# Changing a nanobody against endoribonuclease L-PSP

The target is endoribonuclease L-PSP from Pseudomonadota.

Target sequence: MNTIPLPQGNYRPAKRHADIIYTAGMTPRREGVLIQHGPVANDVPLSEYREAVMLACANAIAAAHSLLMPDEIVADVLSMTVFIASRSDFTAHAQLADYASDYLLERYGSAGIGARAAVGVISLPGSSPVEIQLVVAAGKASP

Starting nanobody, numbered sequentially along the chain: QVQLQESGGGLVQAGGSLRLSCAASGNSSDLAVMGWYRQAPGKEREFVAAITLDSLTNYADSVKGRFTISRDNAKNTVYLQMNSLKPEDTAVYYCASLLGGYWGQGTQVTVSS

This is the structural model for those sequences.
């Protein structure tokens, strides 16, 4: 069931100004529960985190989608920031973030590929392995 | 190349139900966001509903609560379940690939009073 993620604190899941929608940082929660806990381990294949990265991205899209007008779509993904809880010697940030980029490419084509930062952090809320924040543009469905 | 084929239109009395289908083929990104539009006689084509590959949905206010859009990704088929139909729902209904910019040929829905 595709519902917007509930806030884990005093913030909104997304906020809109004109046609631009900013999401909160989203973790890979399904029905309120993290499907995976971190940090990302250097000795675990990256593919073990694929579902978590995709879900965090999907949660951010769902939050943005909740603020669309009835005849709008997510027309453009302008920015994606991928926060990765990792050891200081982890170096595969871009490869891990590519799971989210590939998710967006499949769903939005070239419009899903925007500016990106993939950065390591010491920790994330709830011991999440990843957190993703999006900035998107709403647009009318193209006839 | 995207191809869209609608089916399921017809004549129905007010208060009745119809289910439209749209069989789609094409590359995956062109089919990621699919929708239904309608055009009544003498009116412009208007948005009805849209659905993403992850089943996130949008509806026009005039149909919200009465119409349900869904999709079967294995079959590349999009559906519009239309309940509590009203004469003002009478129109040609078009399936659309919103990111690809493709339209089906349309299927007539006529709601008699």
């Amino acid at each position: 069931m595709n519902t917007i993620p509930l806030p884990q604190g005093n913030y909104r899941p997304a906020k809109r100004h004109a046609d631009i929608i900013y999401t909160a940082g989203m973790t890979p929660r399904r029905e309120g529960v993290l499907i995976q806990h971190g940090p990302v381990a250097n000795d675990v294949p990256l593919s073990e985190y694929r579902e978590a990265v995709m879900l965090a991205c999907a949660n951010a899209i769902a939050a943005a989608h909740s603020l669309l007008m009835p005849d709008e779509i997510v027309a453009d993904v302008l920015s994606m920031t991928v926060f990765i809880a990792s050891r200081s010697d982890f170096t595969a940030h871009a490869q891990l973030a590519d799971y989210a980029s590939d998710y967006l490419l499949e769903r939005y084509g070239s419009a899903g590929i925007g500016a990106r930062a993939a950065v390591g952090v010491i920790s994330l809320p709830g011991s999440s392995p990843v957190e993703i924040q999006l900035v998107v543009a709403a647009g009318k469905a193209s006839p | 190349q995207v191809q869209l084929q609608e089916s399921g239109g017809g004549l129905v009395q007010a208060g009745g139900s119809l289910r439209l289908s749209c069989a789609a083929s094409g590359n995956s990104s062109d089919l990621a966001v699919m929708g239904w539009y309608r055009q009544a006689p003498g009116k412009e084509r208007e948005f009805v509903a849209a659905i993403t590959l992850d089943s996130l949905t949008n509806y026009a206010d005039s149909v919200k609560g009465r119409f349900t859009i869904s999709r079967d990704n294995a079959k590349n088929t999009v559906y519009l379940q239309m309940n509590s139909l009203k004469p003002e729902d009478t129109a040609v209904y078009y399936c659309a690939s919103l990111l690809g910019g493709y339209w089906g040929q349309g299927t007539q829905v006529t709601v008699s009073s």

All structures and binding effects described here come from computation rather than measurement.

## 1. T52Y

T52Y replaces a small polar residue in the binder's CDR2 loop with a large aromatic one. The starting design, the first reference for comparison, cannot be placed reliably on the target, so the partners of T52 are unknown. Introducing T52Y lowers the binder's predicted affinity. The variant's placement is also uncertain, leaving no contacts to explain the result.

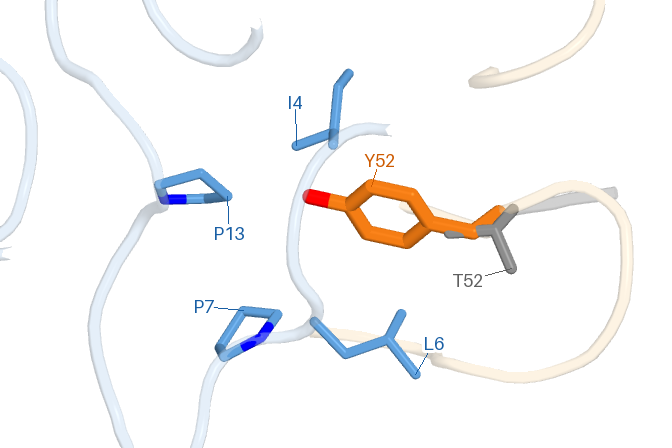
T52Y near target I4, L6, P7 and P13, with the old binder laid onto the new pose, the old side chain gray, the new one orange and target residues blue. The close-ups each come from a single predicted structure, whose polar contacts are dashed; a bond that most other predictions lack is treated as absent in the text.

## 2. N58D

N58D turns a neutral CDR2 amide, whose partners are unknown, into a carboxylate of similar shape. Engineered into the reference, it loosens predicted binding. Negative charge may be unwelcome here, but no dependable complex shows why.

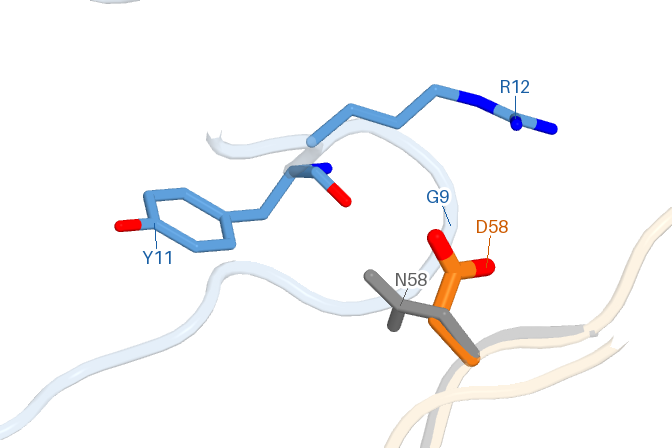
N58D near target G9, Y11 and R12, with the old binder laid onto the new pose.

## 3. L56V/L99V

The binder is altered by L56V/L99V, which shortens leucines in CDR2 and CDR3, neither with established contacts. Its modelled grip on the target is thereby loosened. The binding geometry remains unresolved, and the loss cannot be assigned to either change alone.

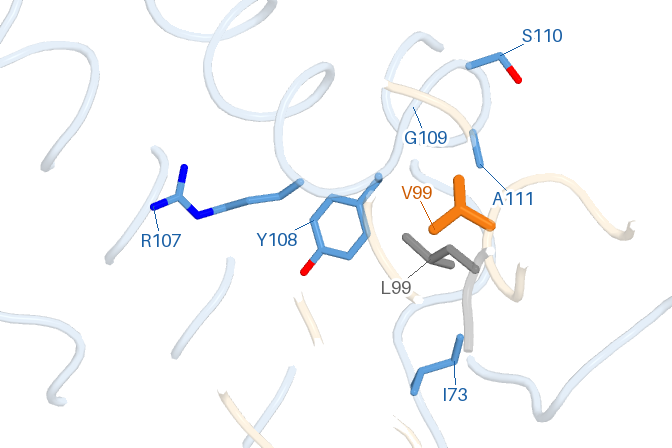
L99V with target I73, R107, Y108, G109, S110 and A111.

## 4. N58V

N58V exchanges the CDR2 asparagine, still without known partners, for a branched hydrocarbon. In this variant, predicted recognition of the target is poorer, and no trustworthy placement emerges. Both aspartate and valine lack the amide's hydrogen-bond donor, which may be what matters.

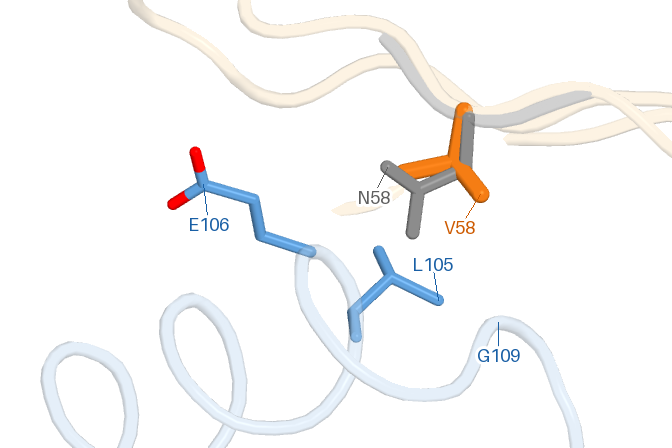
N58V near target L105, E106 and G109, with the old binder laid onto the new pose.

## 5. L53S

L53S substitutes a small hydroxyl-bearing residue for a CDR2 leucine whose contacts are undetermined. Introducing it lowers the binder's computed affinity. Lost hydrophobic surface is a possible cause, although the complex is too uncertain to confirm it. The starting design remains the reference.

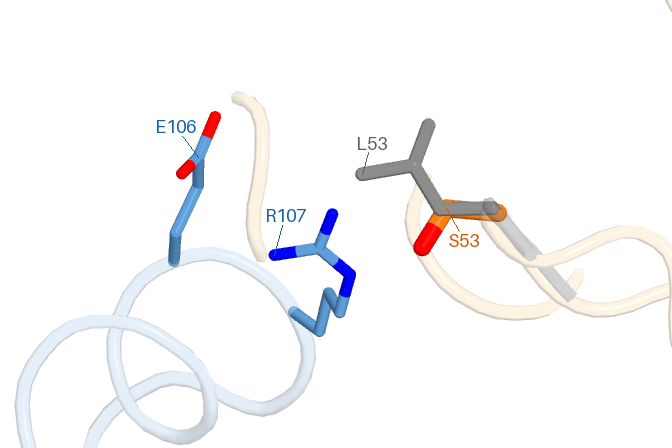
L53S with target E106 and R107.

## 6. S55G/L98I

S55G removes a side chain from CDR2, while L98I moves a branch point closer to the backbone in CDR3. Neither old residue has assignable contacts. Engineered into the reference, the pair greatly tightens predicted binding.

The binder now takes up a well-defined position. Its I98 rests against target I73 and A141, and its G55 grazes target M1. Isoleucine may fit that nonpolar patch better, and glycine may let CDR2 turn more easily, but their contributions cannot be separated. This variant becomes the reference.

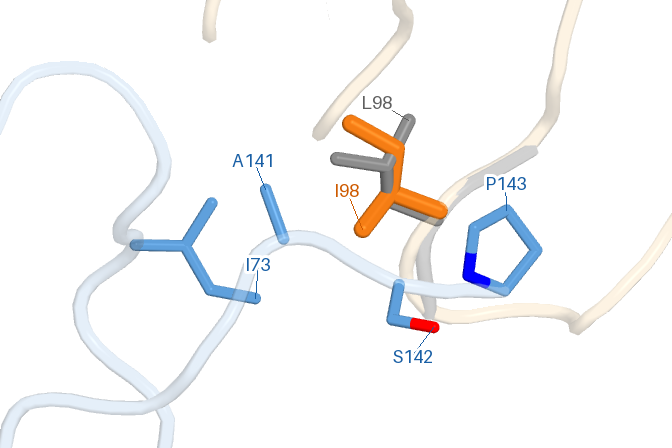
L98I with target I73, A141, S142 and P143.

## 7. L56W

The binder is altered by L56W, enlarging a CDR2 leucine that lies against A62 and H65 on a target helix. Its predicted grip is thereby loosened severely. The variant loses its defined position, which suggests that the space beside this helix accommodates leucine but not a bulky indole ring.

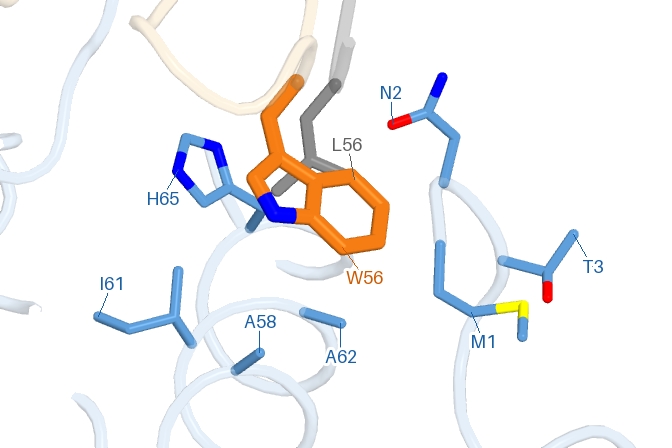
L56W with target M1, N2, T3, A58, I61, A62 and H65.

## 8. L56I/G101I

L56I reshapes the same leucine beside target A62 and H65. G101I adds a side chain to a CDR3 glycine that only brushes target P143. In this variant, computed recognition is far poorer, and no reliable contacts can be read. Branching near the backbone could spoil the fit at position 56, restrict the loop at position 101, or both. Neither change is kept.

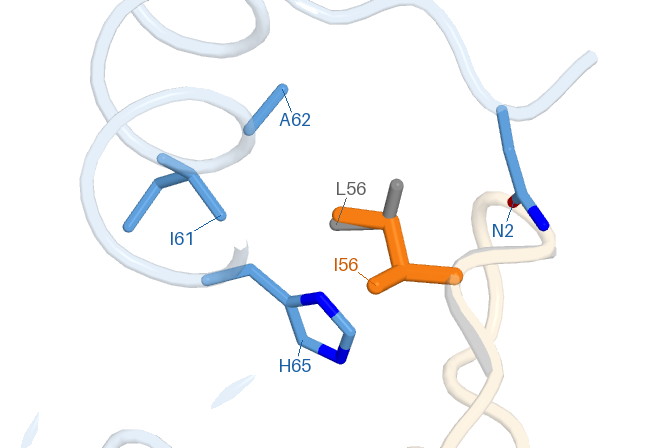
L56I near target N2, I61, A62 and H65, with the variant laid onto the earlier design's pose.

## 9. N58R

N58R puts a long, positive side chain into CDR2. In the reference, N58 hydrogen-bonds to the backbone of target P70 and E72 and leans on that proline. Introducing N58R sharply lowers predicted affinity and leaves the binder's placement uncertain. Arginine can donate hydrogen bonds but is probably too long for this site. The earlier aspartate and valine variants, though made in the starting design, also fit a preference for a short amide.

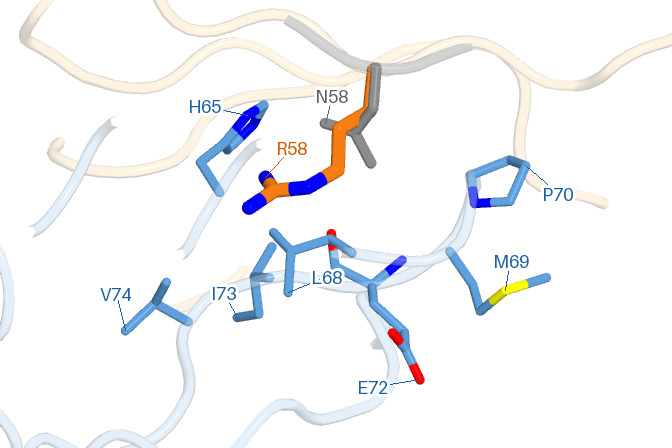
N58R near target H65, L68, M69, P70, E72, I73 and V74, with the variant laid onto the earlier design's pose.

## 10. G55V

G55V adds a small hydrophobic side chain where the CDR2 glycine makes glancing contact with target M1. Engineered into the reference, it tightens modelled binding.

V55 itself only skims target N2, but neighboring binder residue D54 gains a backbone hydrogen bond to N2. The benefit may therefore come from settling the loop rather than burying the valine. The result also shows that glycine is not required here. G55V is carried forward.

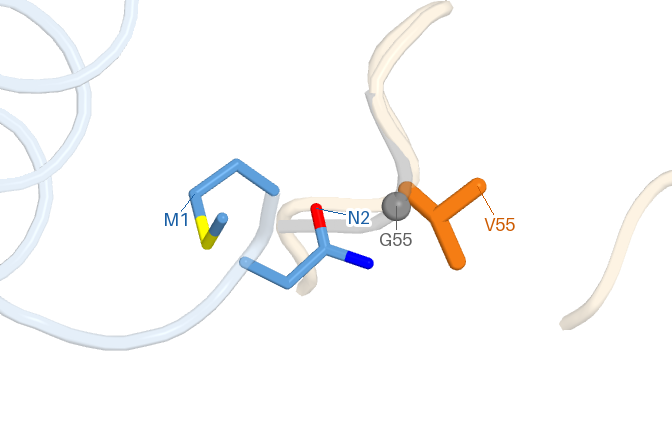
G55V with target M1 and N2.

## 11. L99R

The binder is altered by L99R, replacing a CDR3 leucine that sits against target Y108. Its predicted grip is thereby tightened.

R99 keeps that packing and adds hydrogen bonds to the backbone of target A75 and Y108. Arginine seems to do two jobs: its hydrocarbon stem stands in for leucine, while its guanidinium tip reaches backbone carbonyls. A charged residue can thus be useful without forming a salt bridge. The variant becomes the reference.

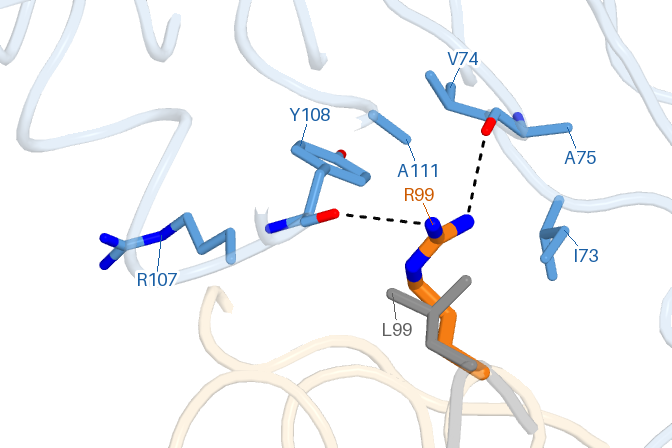
L99R with target I73, V74, A75, R107, Y108 and A111.

## 12. V33D

V33D places a negative charge in CDR1, where valine lightly touches target I73. In this variant, predicted recognition of the target is better.

D33 lies more fully against target I73. Binder S28 gains a hydrogen bond to the backbone of target E106, and binder R99 trades its bond to the backbone of target Y108 for one to V74. Binder D54 gives up its packing against target R107. Aspartate is no natural partner for isoleucine, so the direct contact explains little, and a favorable adjustment of the surrounding loops seems more likely. V33D joins the reference.

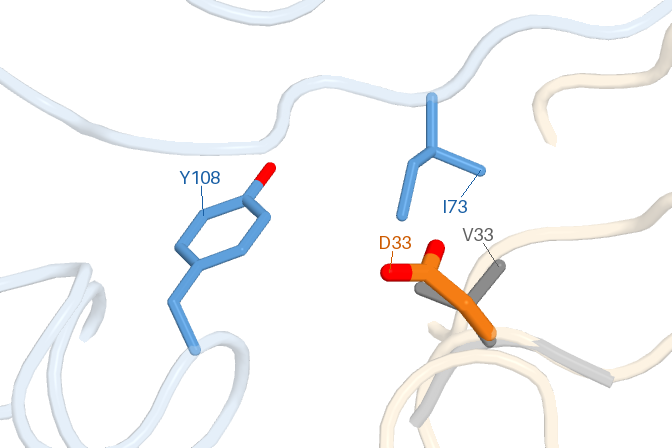
V33D with target I73 and Y108.

## 13. D33L/T52I

D33L/T52I makes two polar binder positions hydrophobic. D33 in CDR1 rests on target I73, and T52 in CDR2 just reaches target H65. Introducing the pair greatly lowers expected affinity, and the complex is no longer well defined. Added bulk or lost polar groups could be responsible, but this variant does not distinguish between the two changes.

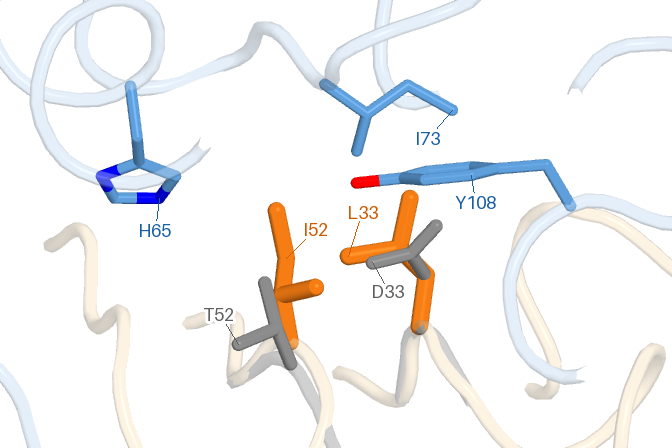
D33L/T52I near target H65, I73 and Y108, with the variant laid onto the earlier design's pose.

## 14. D54A

D54A removes a CDR2 carboxylate that hydrogen-bonds to target Y103 and forms a salt bridge with target R107. Engineered into the reference, it loosens predicted binding drastically.

A54 makes only faint contact with target M1, N2 and Y103, and binder R99 loses its hydrogen bond to the backbone of target A75. A methyl group can replace neither of the aspartate's polar interactions, which probably accounts for most of the loss. D54 stays.

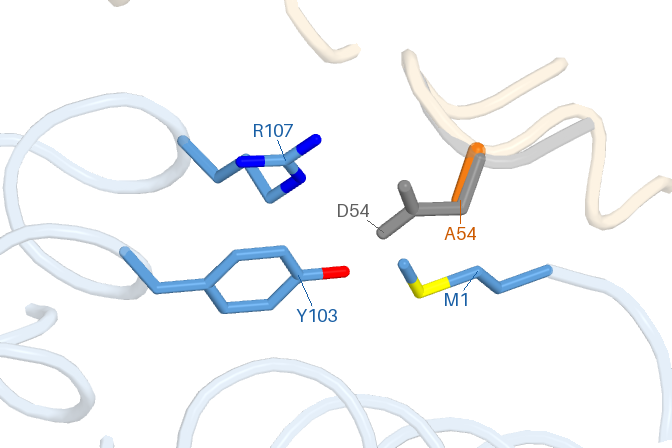
D54A with target M1, Y103 and R107.

## 15. D33L

The binder is altered by D33L alone, at the CDR1 position adjoining target I73. Its computed grip is thereby loosened greatly, even without T52I.

L33 still lies against target I73, but binder I98 no longer does, and binder S28 and S29 lose their hydrogen bonds to the backbone of target E106. Leucine, bulkier than either valine or aspartate, may displace I98 and shift CDR1. Matching one hydrophobic residue with another can cost more nearby than it gains locally. D33 is retained.

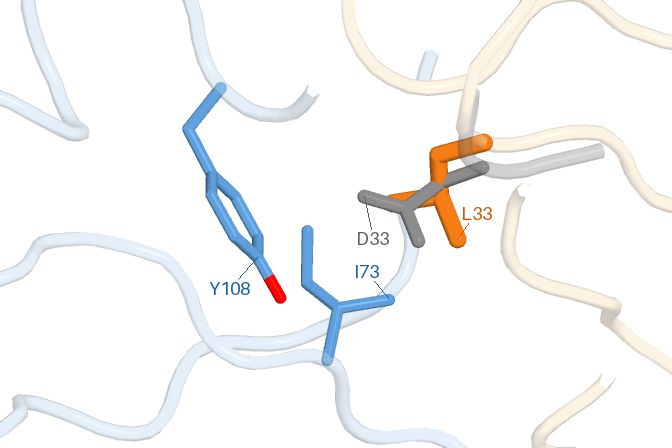
D33L with target I73 and Y108.

## 16. D54Y

D54Y puts an aromatic ring in place of the CDR2 aspartate that engages target Y103 and R107. In this variant, modelled recognition is far poorer, and the binder cannot be positioned with confidence. Tyrosine can hydrogen-bond but is large and uncharged. Since small alanine also fares badly, the missing carboxylate is the likeliest shared cause.

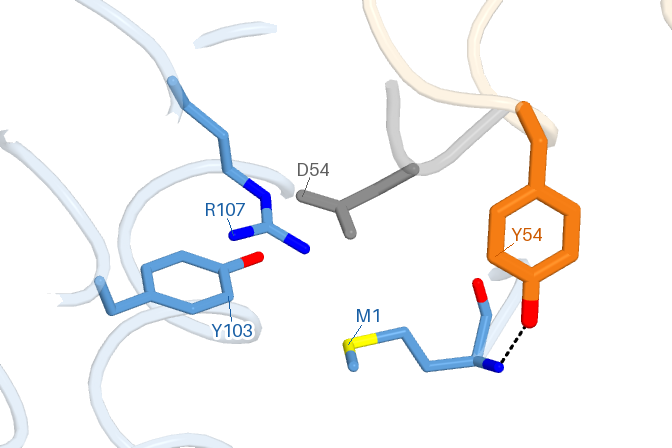
D54Y with target M1, Y103 and R107.

## 17. Y102F

Y102F removes the hydroxyl from a CDR3 tyrosine in marginal contact with target P143. Introducing it keeps predicted affinity about the same, and the reference is unchanged.

F102 touches that proline just as lightly, so the hydroxyl appears dispensable. Binder R99 again loses its hydrogen bond to the backbone of target A75, which suggests that this bond was not the main loss in D54A.

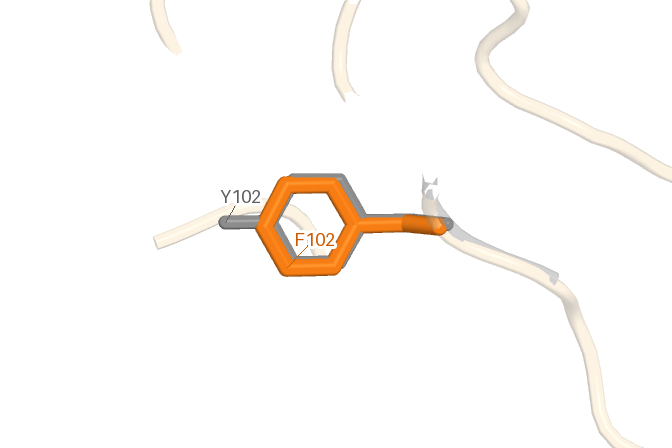
Y102F, with no target residue close enough to be drawn.

## What the target wants from a binder

The best design is variant 12, which carries V33D/S55V/L98I/L99R. It is predicted to bind far better than the starting nanobody, with a confidently modelled interface.

Final sequence: QVQLQESGGGLVQAGGSLRLSCAASGNSSDLADMGWYRQAPGKEREFVAAITLDVLTNYADSVKGRFTISRDNAKNTVYLQMNSLKPEDTAVYYCASIRGGYWGQGTQVTVSS

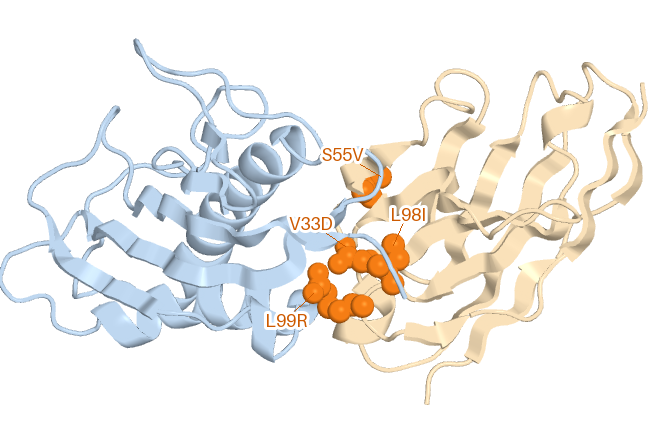
The final complex, with the target pale blue, the binder pale orange and side chains that differ from the start shown as orange spheres.

Along the target's helices, the predictions favor a carboxylate at binder position 54 to engage target Y103 and R107, and leucine at 56 against target A62 and H65. Binder L53 lies on target E106 and R107, with binder A32 also meeting R107. Binder S28 and S29 hydrogen-bond to the backbone of target E106.

Along the target's loop and strand from M69 to A75, they favor hydrogen-bond donors of suitable reach. In the final model, the binder's short N58 bonds to the backbone of target M69 and E72, while its long R99 reaches the backbone of V74 and A75 and rests on Y108.

Packing completes the interface. Binder D33 and I98 share target I73, and I98 also meets target A141, although L98I is never tested alone. Valine is preferred to glycine at binder position 55. Among unvaried binder residues, F47 covers target P70 and D71, while Y37, A96 and W103 gather around target P143, with Y37 also bonding to the backbone of A141.

The predictions argue against removing the binder's charge at 54, placing leucine at 33 or tryptophan at 56, shrinking L53 to serine, or exchanging N58 for aspartate, valine or arginine. They favor side chains that suit the available space and leave neighboring loops free to hydrogen-bond to the target's exposed backbone.